Nanobody variants against ribulose-phosphate 3-epimerase

The target was ribulose-phosphate 3-epimerase from Bacillota, an enzyme of the pentose phosphate pathway. The nanobody's site spanned helices, strand residues and the loops between them, and mixed hydrophobic side chains with polar and charged ones.

Target sequence: MKPNLVPSLLSADFSNLNGELQALQRAEISHLHLDVMDGQFVPNISFGPGLIAGLRPHTALFFDCHLMVKEPGHLYSAFADAGCQLLTIHQEAVTHLHREISQIRTLGLRAGVALNPATSLSTLDYVLEDLDLVLVMSVNPGYGGQSFIPSALDKIAALRKKLDARNPKCIIEVDGGIKEENVQAVLDAGANWIVAGSAVFAPGETEKRARSFREKLDAYVEKAKRCE

Starting nanobody (VHH): ELQLVESGGGLVQAGGSLTVSCAASGRTSDIFGMGWSRQAPGKERELVAVIFTRDRKLYADTVKGRFTISRDNAKNTLYLQMNSLKPEDTAMYYCAAETDETLAFDYWGQGTQVTVSG

Computed backbone of the complex, before any changes:
């Protein structure tokens, strides 16, 4: 599976979102990560279905929605109606994980589950075949600018092995502290989608940074193939 | 495997109308979005219109108010109704699809030529 850069809107210039989206398109970015925070599951509030719906008619980007929301089930329909294509919920944020995944898929959306740094992969053992995506947090969720947690590499690798055996089409997404300088280790561990915020969005530099990072992912060669 | 076949292109006078269509076959249940792009001679391919899940639509500024994208799910067919055509609309029109496997607009048809004279 080819690596994919998924810029996080959280780090964009909210006074000029259309300009930021156009810069991503000129850099040939195809996906957008939408970090939704409720102020309860995480200590910040970000944005909701209204902002997302306002973006939908201005871009063809795939809307990868990450719900950092406690008990989000009452909101799935609103995010679907806003134009999200994938909803990722936190395992730690719901009581009935299997039911929540089914509800998302019944709305015609792809379903993902995110795991906080301390949360075991074993919590997914009985839903693994039902998922389109697993998001491994490599920082604690709630704000940008944190440093990558190195133990996430072992979790990504263990998850890659499980998914290759049981659901090889499922995407491993990684979010938190990823830059051009450390992304090769994350890809070598088995990640597919790379979420990056401030490494991509910067005043007057978004297109250049997005292109540079995407080209680095496009040039990625699997570890086994490099040892010859 | 998903296949996309465009049809309905042709020669039309400025101010006229034309509908192009795209028939999808194969793994059509995996389609989450469909759209139209176009490429004029000597220019880059440009996005024209997209229809997402739940009938959310996007149009390029250059075609807003003149073009309408629609989809017949029973026939797995995408349409682009083009009204008030201008010589600048002359291009090869390509159908594209977003699927479950790619989560991006990675499937493309061969295109259908639209030529606007006058």

Residues were numbered sequentially along each chain, without an antibody scheme. At the start, binder F32 in CDR1 lay against target R110. In CDR3, binder E98 met target F62 and Q85, binder T99 and D100 made polar contacts with target R110, and binder L103 rested on target F62, R110 and W193 while its backbone hydrogen-bonded to target H31. Every structure was modelled, and every effect on binding came from a computed score rather than a measurement. Each variant was compared with the baseline, the best design up to that point.

Variant 1. The edit T53→E changed a CDR2 threonine that had no consistent contact with the target. The score was essentially unchanged, and the edit was set aside. The glutamate only grazed target G108, apparently finding no partner for its charge, while binder L47 came to rest on target P57.

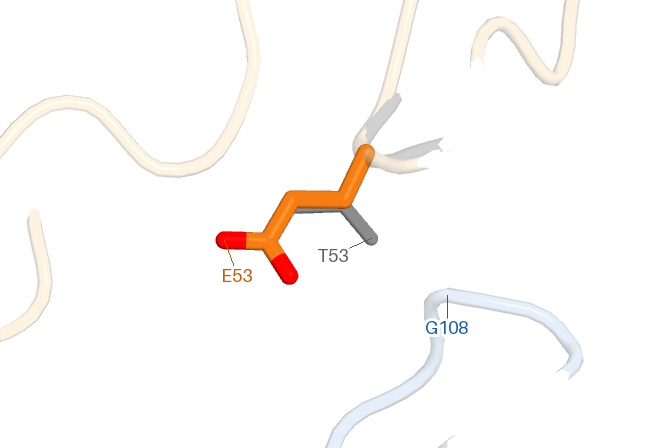
T53→E near target G108, with the old binder laid onto the new pose, the old side chain gray, the new one orange and target residues blue. The close-ups each come from a single predicted structure, whose polar contacts are dashed; the discussion ignores those that don't recur across predictions.

Variant 2. L58→W replaced a CDR2 leucine that just brushed target R56. This was predicted to boost binding greatly, and the variant became the baseline. The tryptophan lay against target R56, P57 and G83, and binder L47 settled onto target P57. The broad indole ring probably covered surface that leucine could not reach, and both arginine and proline make good partners for an aromatic face.

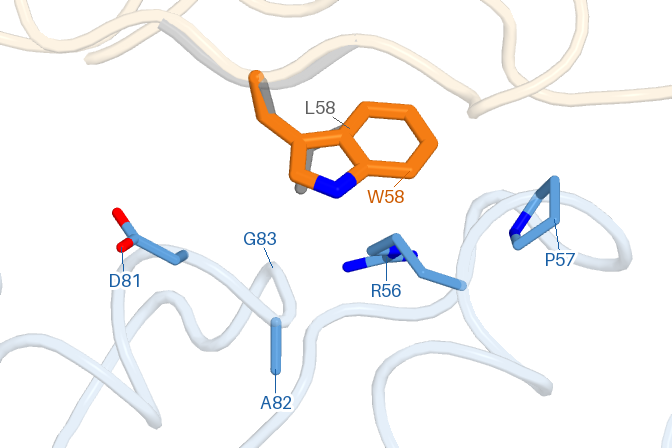
L58→W with target R56, P57, D81, A82 and G83, the old binder laid onto the new pose.

Variant 3. R54→S shortened a CDR2 arginine that hydrogen-bonded to the backbone of target R105 and lay along target T106 and G108. The variant was inferior by the score, so arginine stayed. Serine only skimmed target L107 and G108, and was presumably too short to supply the same hydrogen bond or packing.

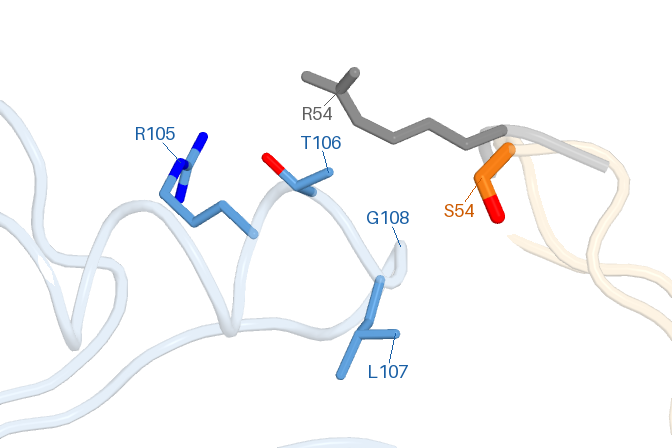
R54→S beside target R105, T106, L107 and G108.

Variant 4. In CDR3, D100→N neutralized an aspartate that formed a salt bridge with target R110. The edit was expected neither to help nor to hurt, and was not kept. Asparagine hydrogen-bonded to the same arginine, suggesting that a neutral polar partner of similar shape could stand in for the charge.

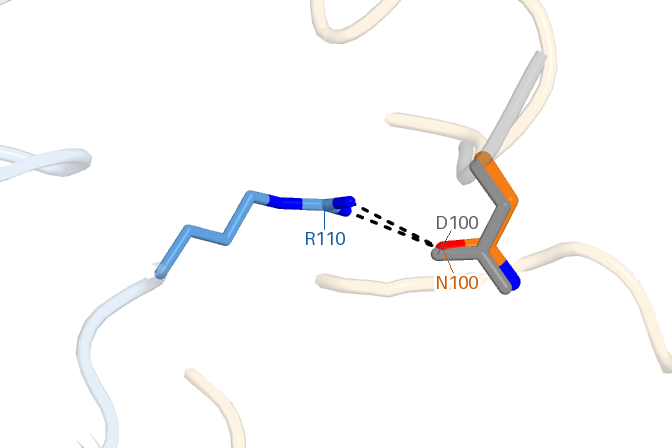
D100→N beside target R110.

Variant 5. F105→L exchanged a CDR3 phenylalanine seated on target A60 for a smaller hydrophobic residue. It was predicted to diminish binding sharply, and the baseline stood. Leucine hardly reached target A60, and the backbone of binder L103 lost its hydrogen bond to target H31. The ring may therefore have both covered the alanine and held the neighboring loop in position.

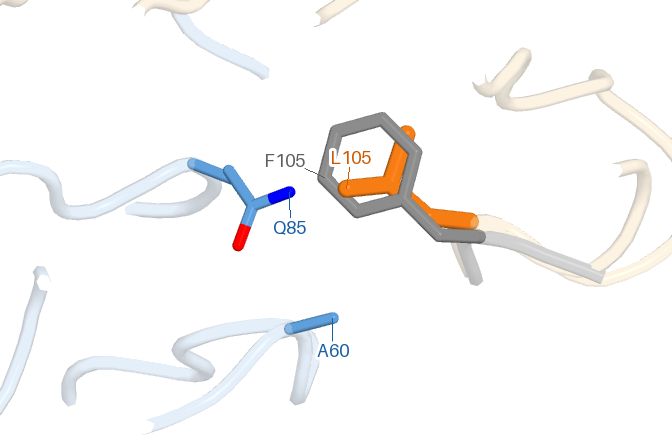
F105→L with target A60 and Q85.

Variant 6. E98→F replaced a CDR3 glutamate that, in this baseline, leaned on target F62, hydrogen-bonded to target Q85 and formed a salt bridge with target R110. By the score, the variant was far inferior and was dropped. Phenylalanine made only glancing contact with target F62 and Q85. It seemed to give up the polar interactions without fitting well enough to add packing.

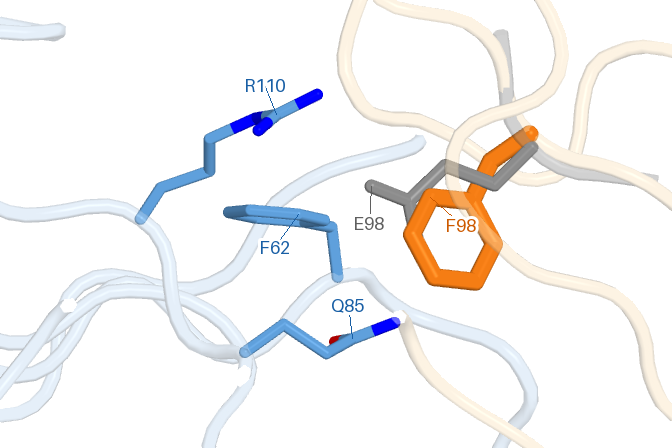
E98→F among target F62, Q85 and R110.

Variant 7. E98→L put an aliphatic side chain in place of the same glutamate, with its contacts to target F62, Q85 and R110. This was expected to hurt, and glutamate was retained. Leucine did fit against target F62 and Q85, which may explain why it cost less than phenylalanine. Neither replacement could form the hydrogen bond or salt bridge, so packing alone appeared insufficient here.

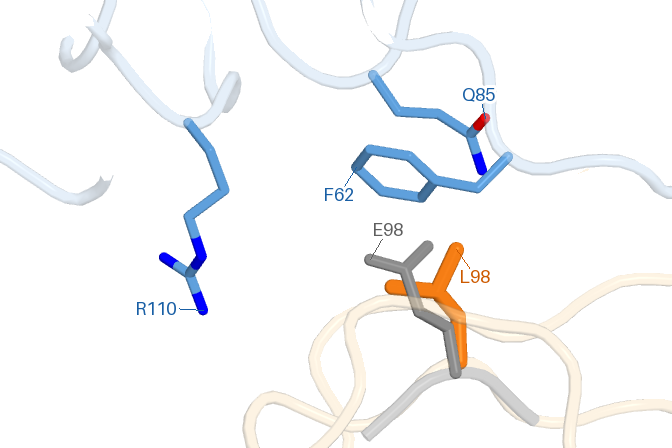
E98→L among target F62, Q85 and R110.

Variant 8. A104→Y enlarged a CDR3 alanine that lightly touched target S30, H31 and F62. The edit was predicted to diminish binding severely and was discarded. The nanobody could no longer be placed reliably on the target, so no new contacts could be read. One plausible explanation was that tyrosine needed more room than this position offered.

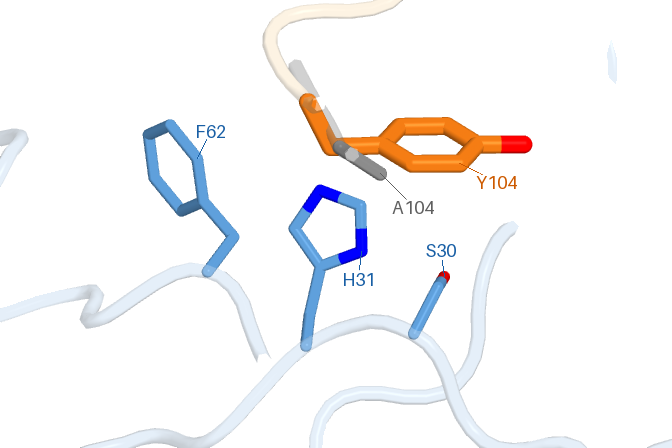
A104→Y with target S30, H31 and F62.

Variant 9. F105→P substituted proline for the binder phenylalanine resting on target A60. The result was far inferior by the score, leaving the baseline in place. No dependable binding arrangement emerged. Proline restricts the backbone and may have distorted CDR3, although the leucine variant suggested that losing the aromatic ring was already costly.

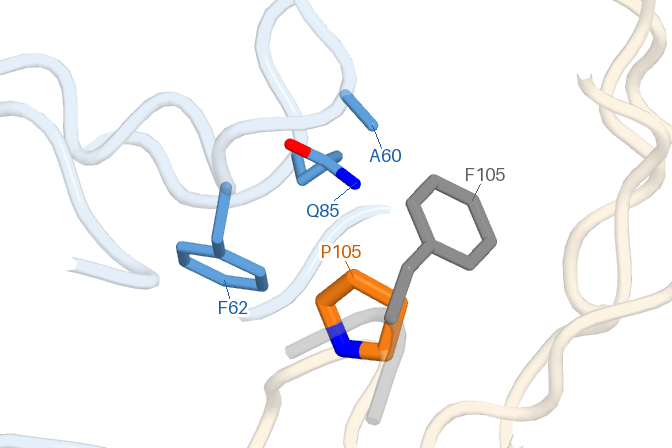
F105→P with target A60, F62 and Q85.

Variant 10. T53→E was made again, now in the binder carrying W58, where the threonine hydrogen-bonded to the backbone of target G108. This time it was expected to help greatly, and the variant became the baseline. The glutamate formed a salt bridge with target R110. That apparently outweighed several shifts: binder R54 left target T106 and approached the similarly charged target R105, binder R56 lost its hydrogen bond to the backbone of target L107, and binder E98 eased off target F62. The contrast with variant 1 suggested that W58 had positioned CDR2 so that the glutamate could reach the arginine.

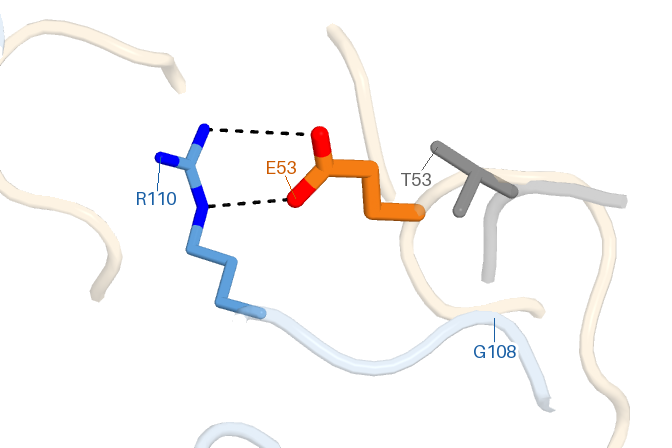
T53→E with target G108 and R110.

Variant 11. L103→P altered the CDR3 leucine nestled against target F62, R110 and W193. It was predicted to diminish binding and was not carried forward. Proline kept those partners, added target I171 and made a backbone hydrogen bond to target H31. Farther away, binder R56 traded hydrogen bonds to the backbones of target A80 and C84 for a salt bridge with target D81 and contact with target L107. The contacts did not readily explain the decline.

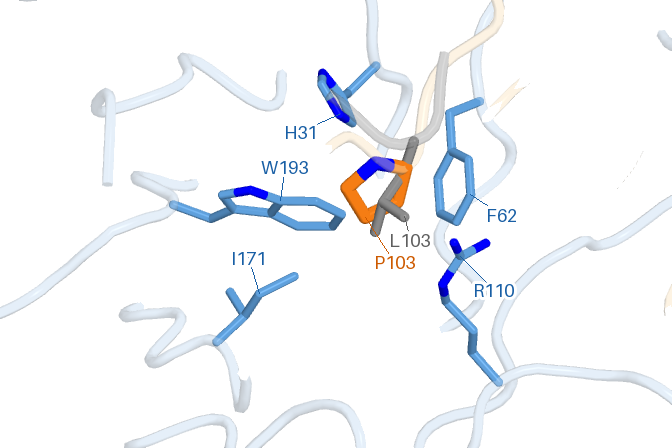
L103→P among target H31, F62, R110, I171 and W193.

Variant 12. F52→T placed a small polar residue where a CDR2 phenylalanine had lain against target Q85. The variant was about level with the baseline by the score, and phenylalanine stayed. Threonine hydrogen-bonded to the backbone of target G108, while binder R56 shifted from target A80, C84 and L109 toward D81 and L107. The gains and losses may simply have balanced.

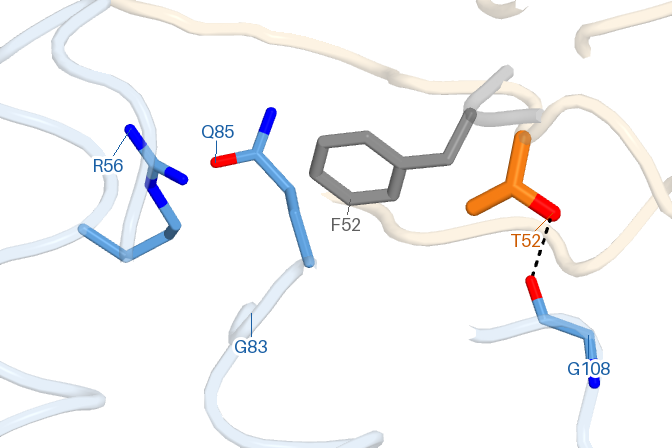
F52→T with target R56, G83, Q85 and G108.

Variant 13. A104→D introduced a charge at the binder alanine bordering target S30, H31 and F62. This was expected to hurt badly, so alanine remained. As with tyrosine, the modelled complex was too uncertain to interpret. Aspartate is much smaller than tyrosine but costly to shield from water, and together the variants hinted at a snug position suited to a small, uncharged residue.

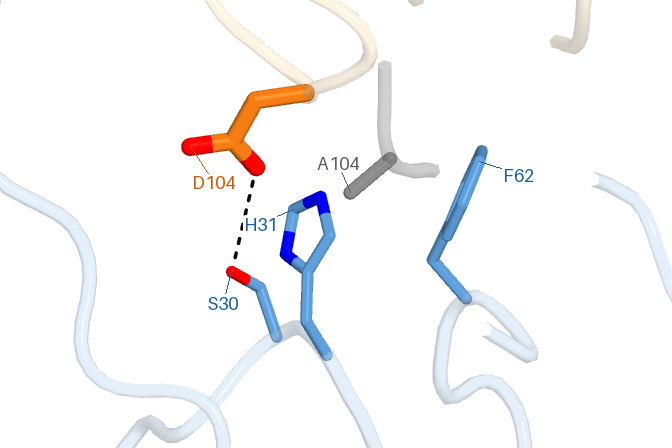
A104→D with target S30, H31 and F62.

Variant 14. D106→G removed the side chain of a CDR3 aspartate that only grazed target S30. The score rated the variant inferior, and it was set aside. Glycine had no lasting target contact, although binder W58 gained contact with target G83. So faint a lost contact explained little; the added flexibility of glycine may have loosened the loop.

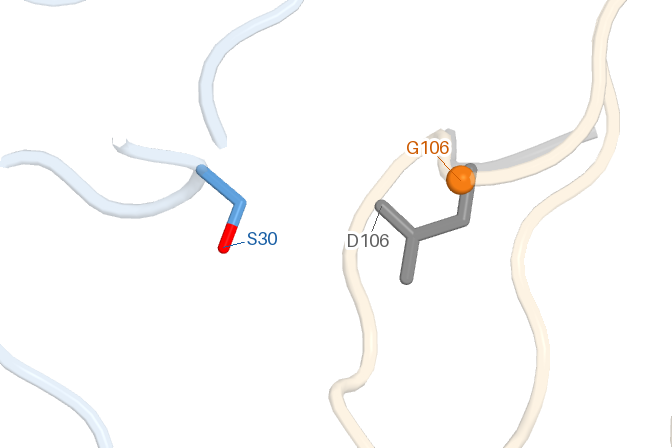
D106→G near target S30.

Variant 15. F32→I changed the CDR1 phenylalanine, which by now made only light contact with target R110. The edit was predicted to boost binding and joined the baseline. Isoleucine touched that arginine just as lightly, but binder D100 regained its salt bridge to it, and binder L103 recovered its backbone hydrogen bond to target H31. The benefit was probably indirect, with the smaller side chain letting CDR3 settle.

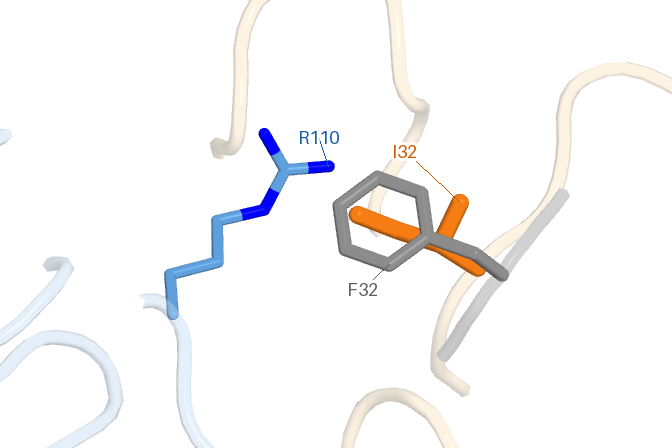
F32→I beside target R110.

Variant 16. F52→W enlarged the CDR2 ring that rested on target Q85. Predicted binding hardly changed, and the baseline was kept. Tryptophan covered target G83 as well as Q85, binder I32 drew against target R110, and binder R54 moved its hydrogen bond from the backbone of target L109 to that of R105. Binder D100, however, lost its salt bridge to target R110, so the larger ring seemed to rearrange contacts without net benefit.

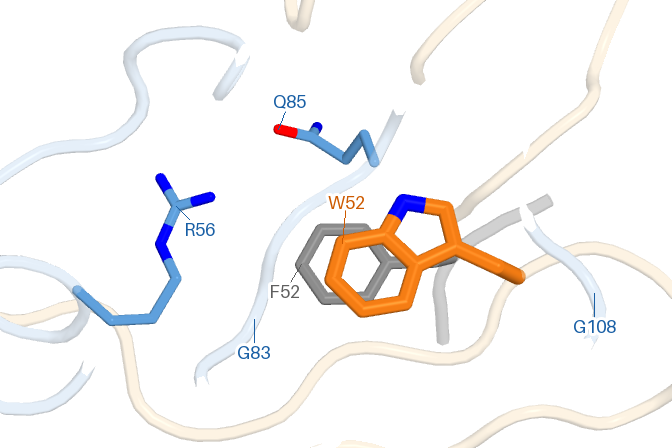
F52→W with target R56, G83, Q85 and G108.

The best design overall was variant 15, carrying F32→I/T53→E/L58→W. It was far superior to the start by the score, and its interface was modelled with confidence.

Final nanobody: ELQLVESGGGLVQAGGSLTVSCAASGRTSDIIGMGWSRQAPGKERELVAVIFERDRKWYADTVKGRFTISRDNAKNTLYLQMNSLKPEDTAMYYCAAETDETLAFDYWGQGTQVTVSG

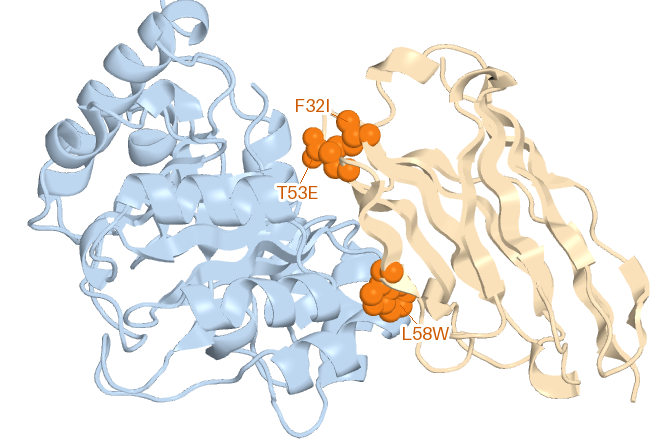
The whole final complex, with the target pale blue, the binder pale orange and the side chains of F32→I/T53→E/L58→W as orange spheres.

For this target, the predictions favored a large aromatic residue at binder position 58, lying on target R56 and P57, and, with that in place, an acidic residue at binder position 53 to pair with target R110. They also favored the reach of arginine at binder position 54 and isoleucine over phenylalanine at 32. The framework took part as well, with binder E44, L47 and W108 against target Q22, P57 and A60 respectively, though no edit tested those residues.

In the binder's CDR3, the preferred residues were glutamate at 98 for polar contacts with target Q85 and R110, leucine at 103 against target F62 and W193, a small alanine at 104, and an aromatic ring at 105 over target A60. Binder position 52 tolerated threonine or tryptophan, and 100 tolerated asparagine. The predictions argued against hydrophobic replacements at binder position 98, bulk or negative charge at 104, proline at 103, loss of the ring at 105, serine at 54 and glycine at 106. Light contact alone was a poor guide to what could be changed, since it described both binder L58, where a larger residue was expected to help greatly, and binder A104, where one was expected to hurt badly.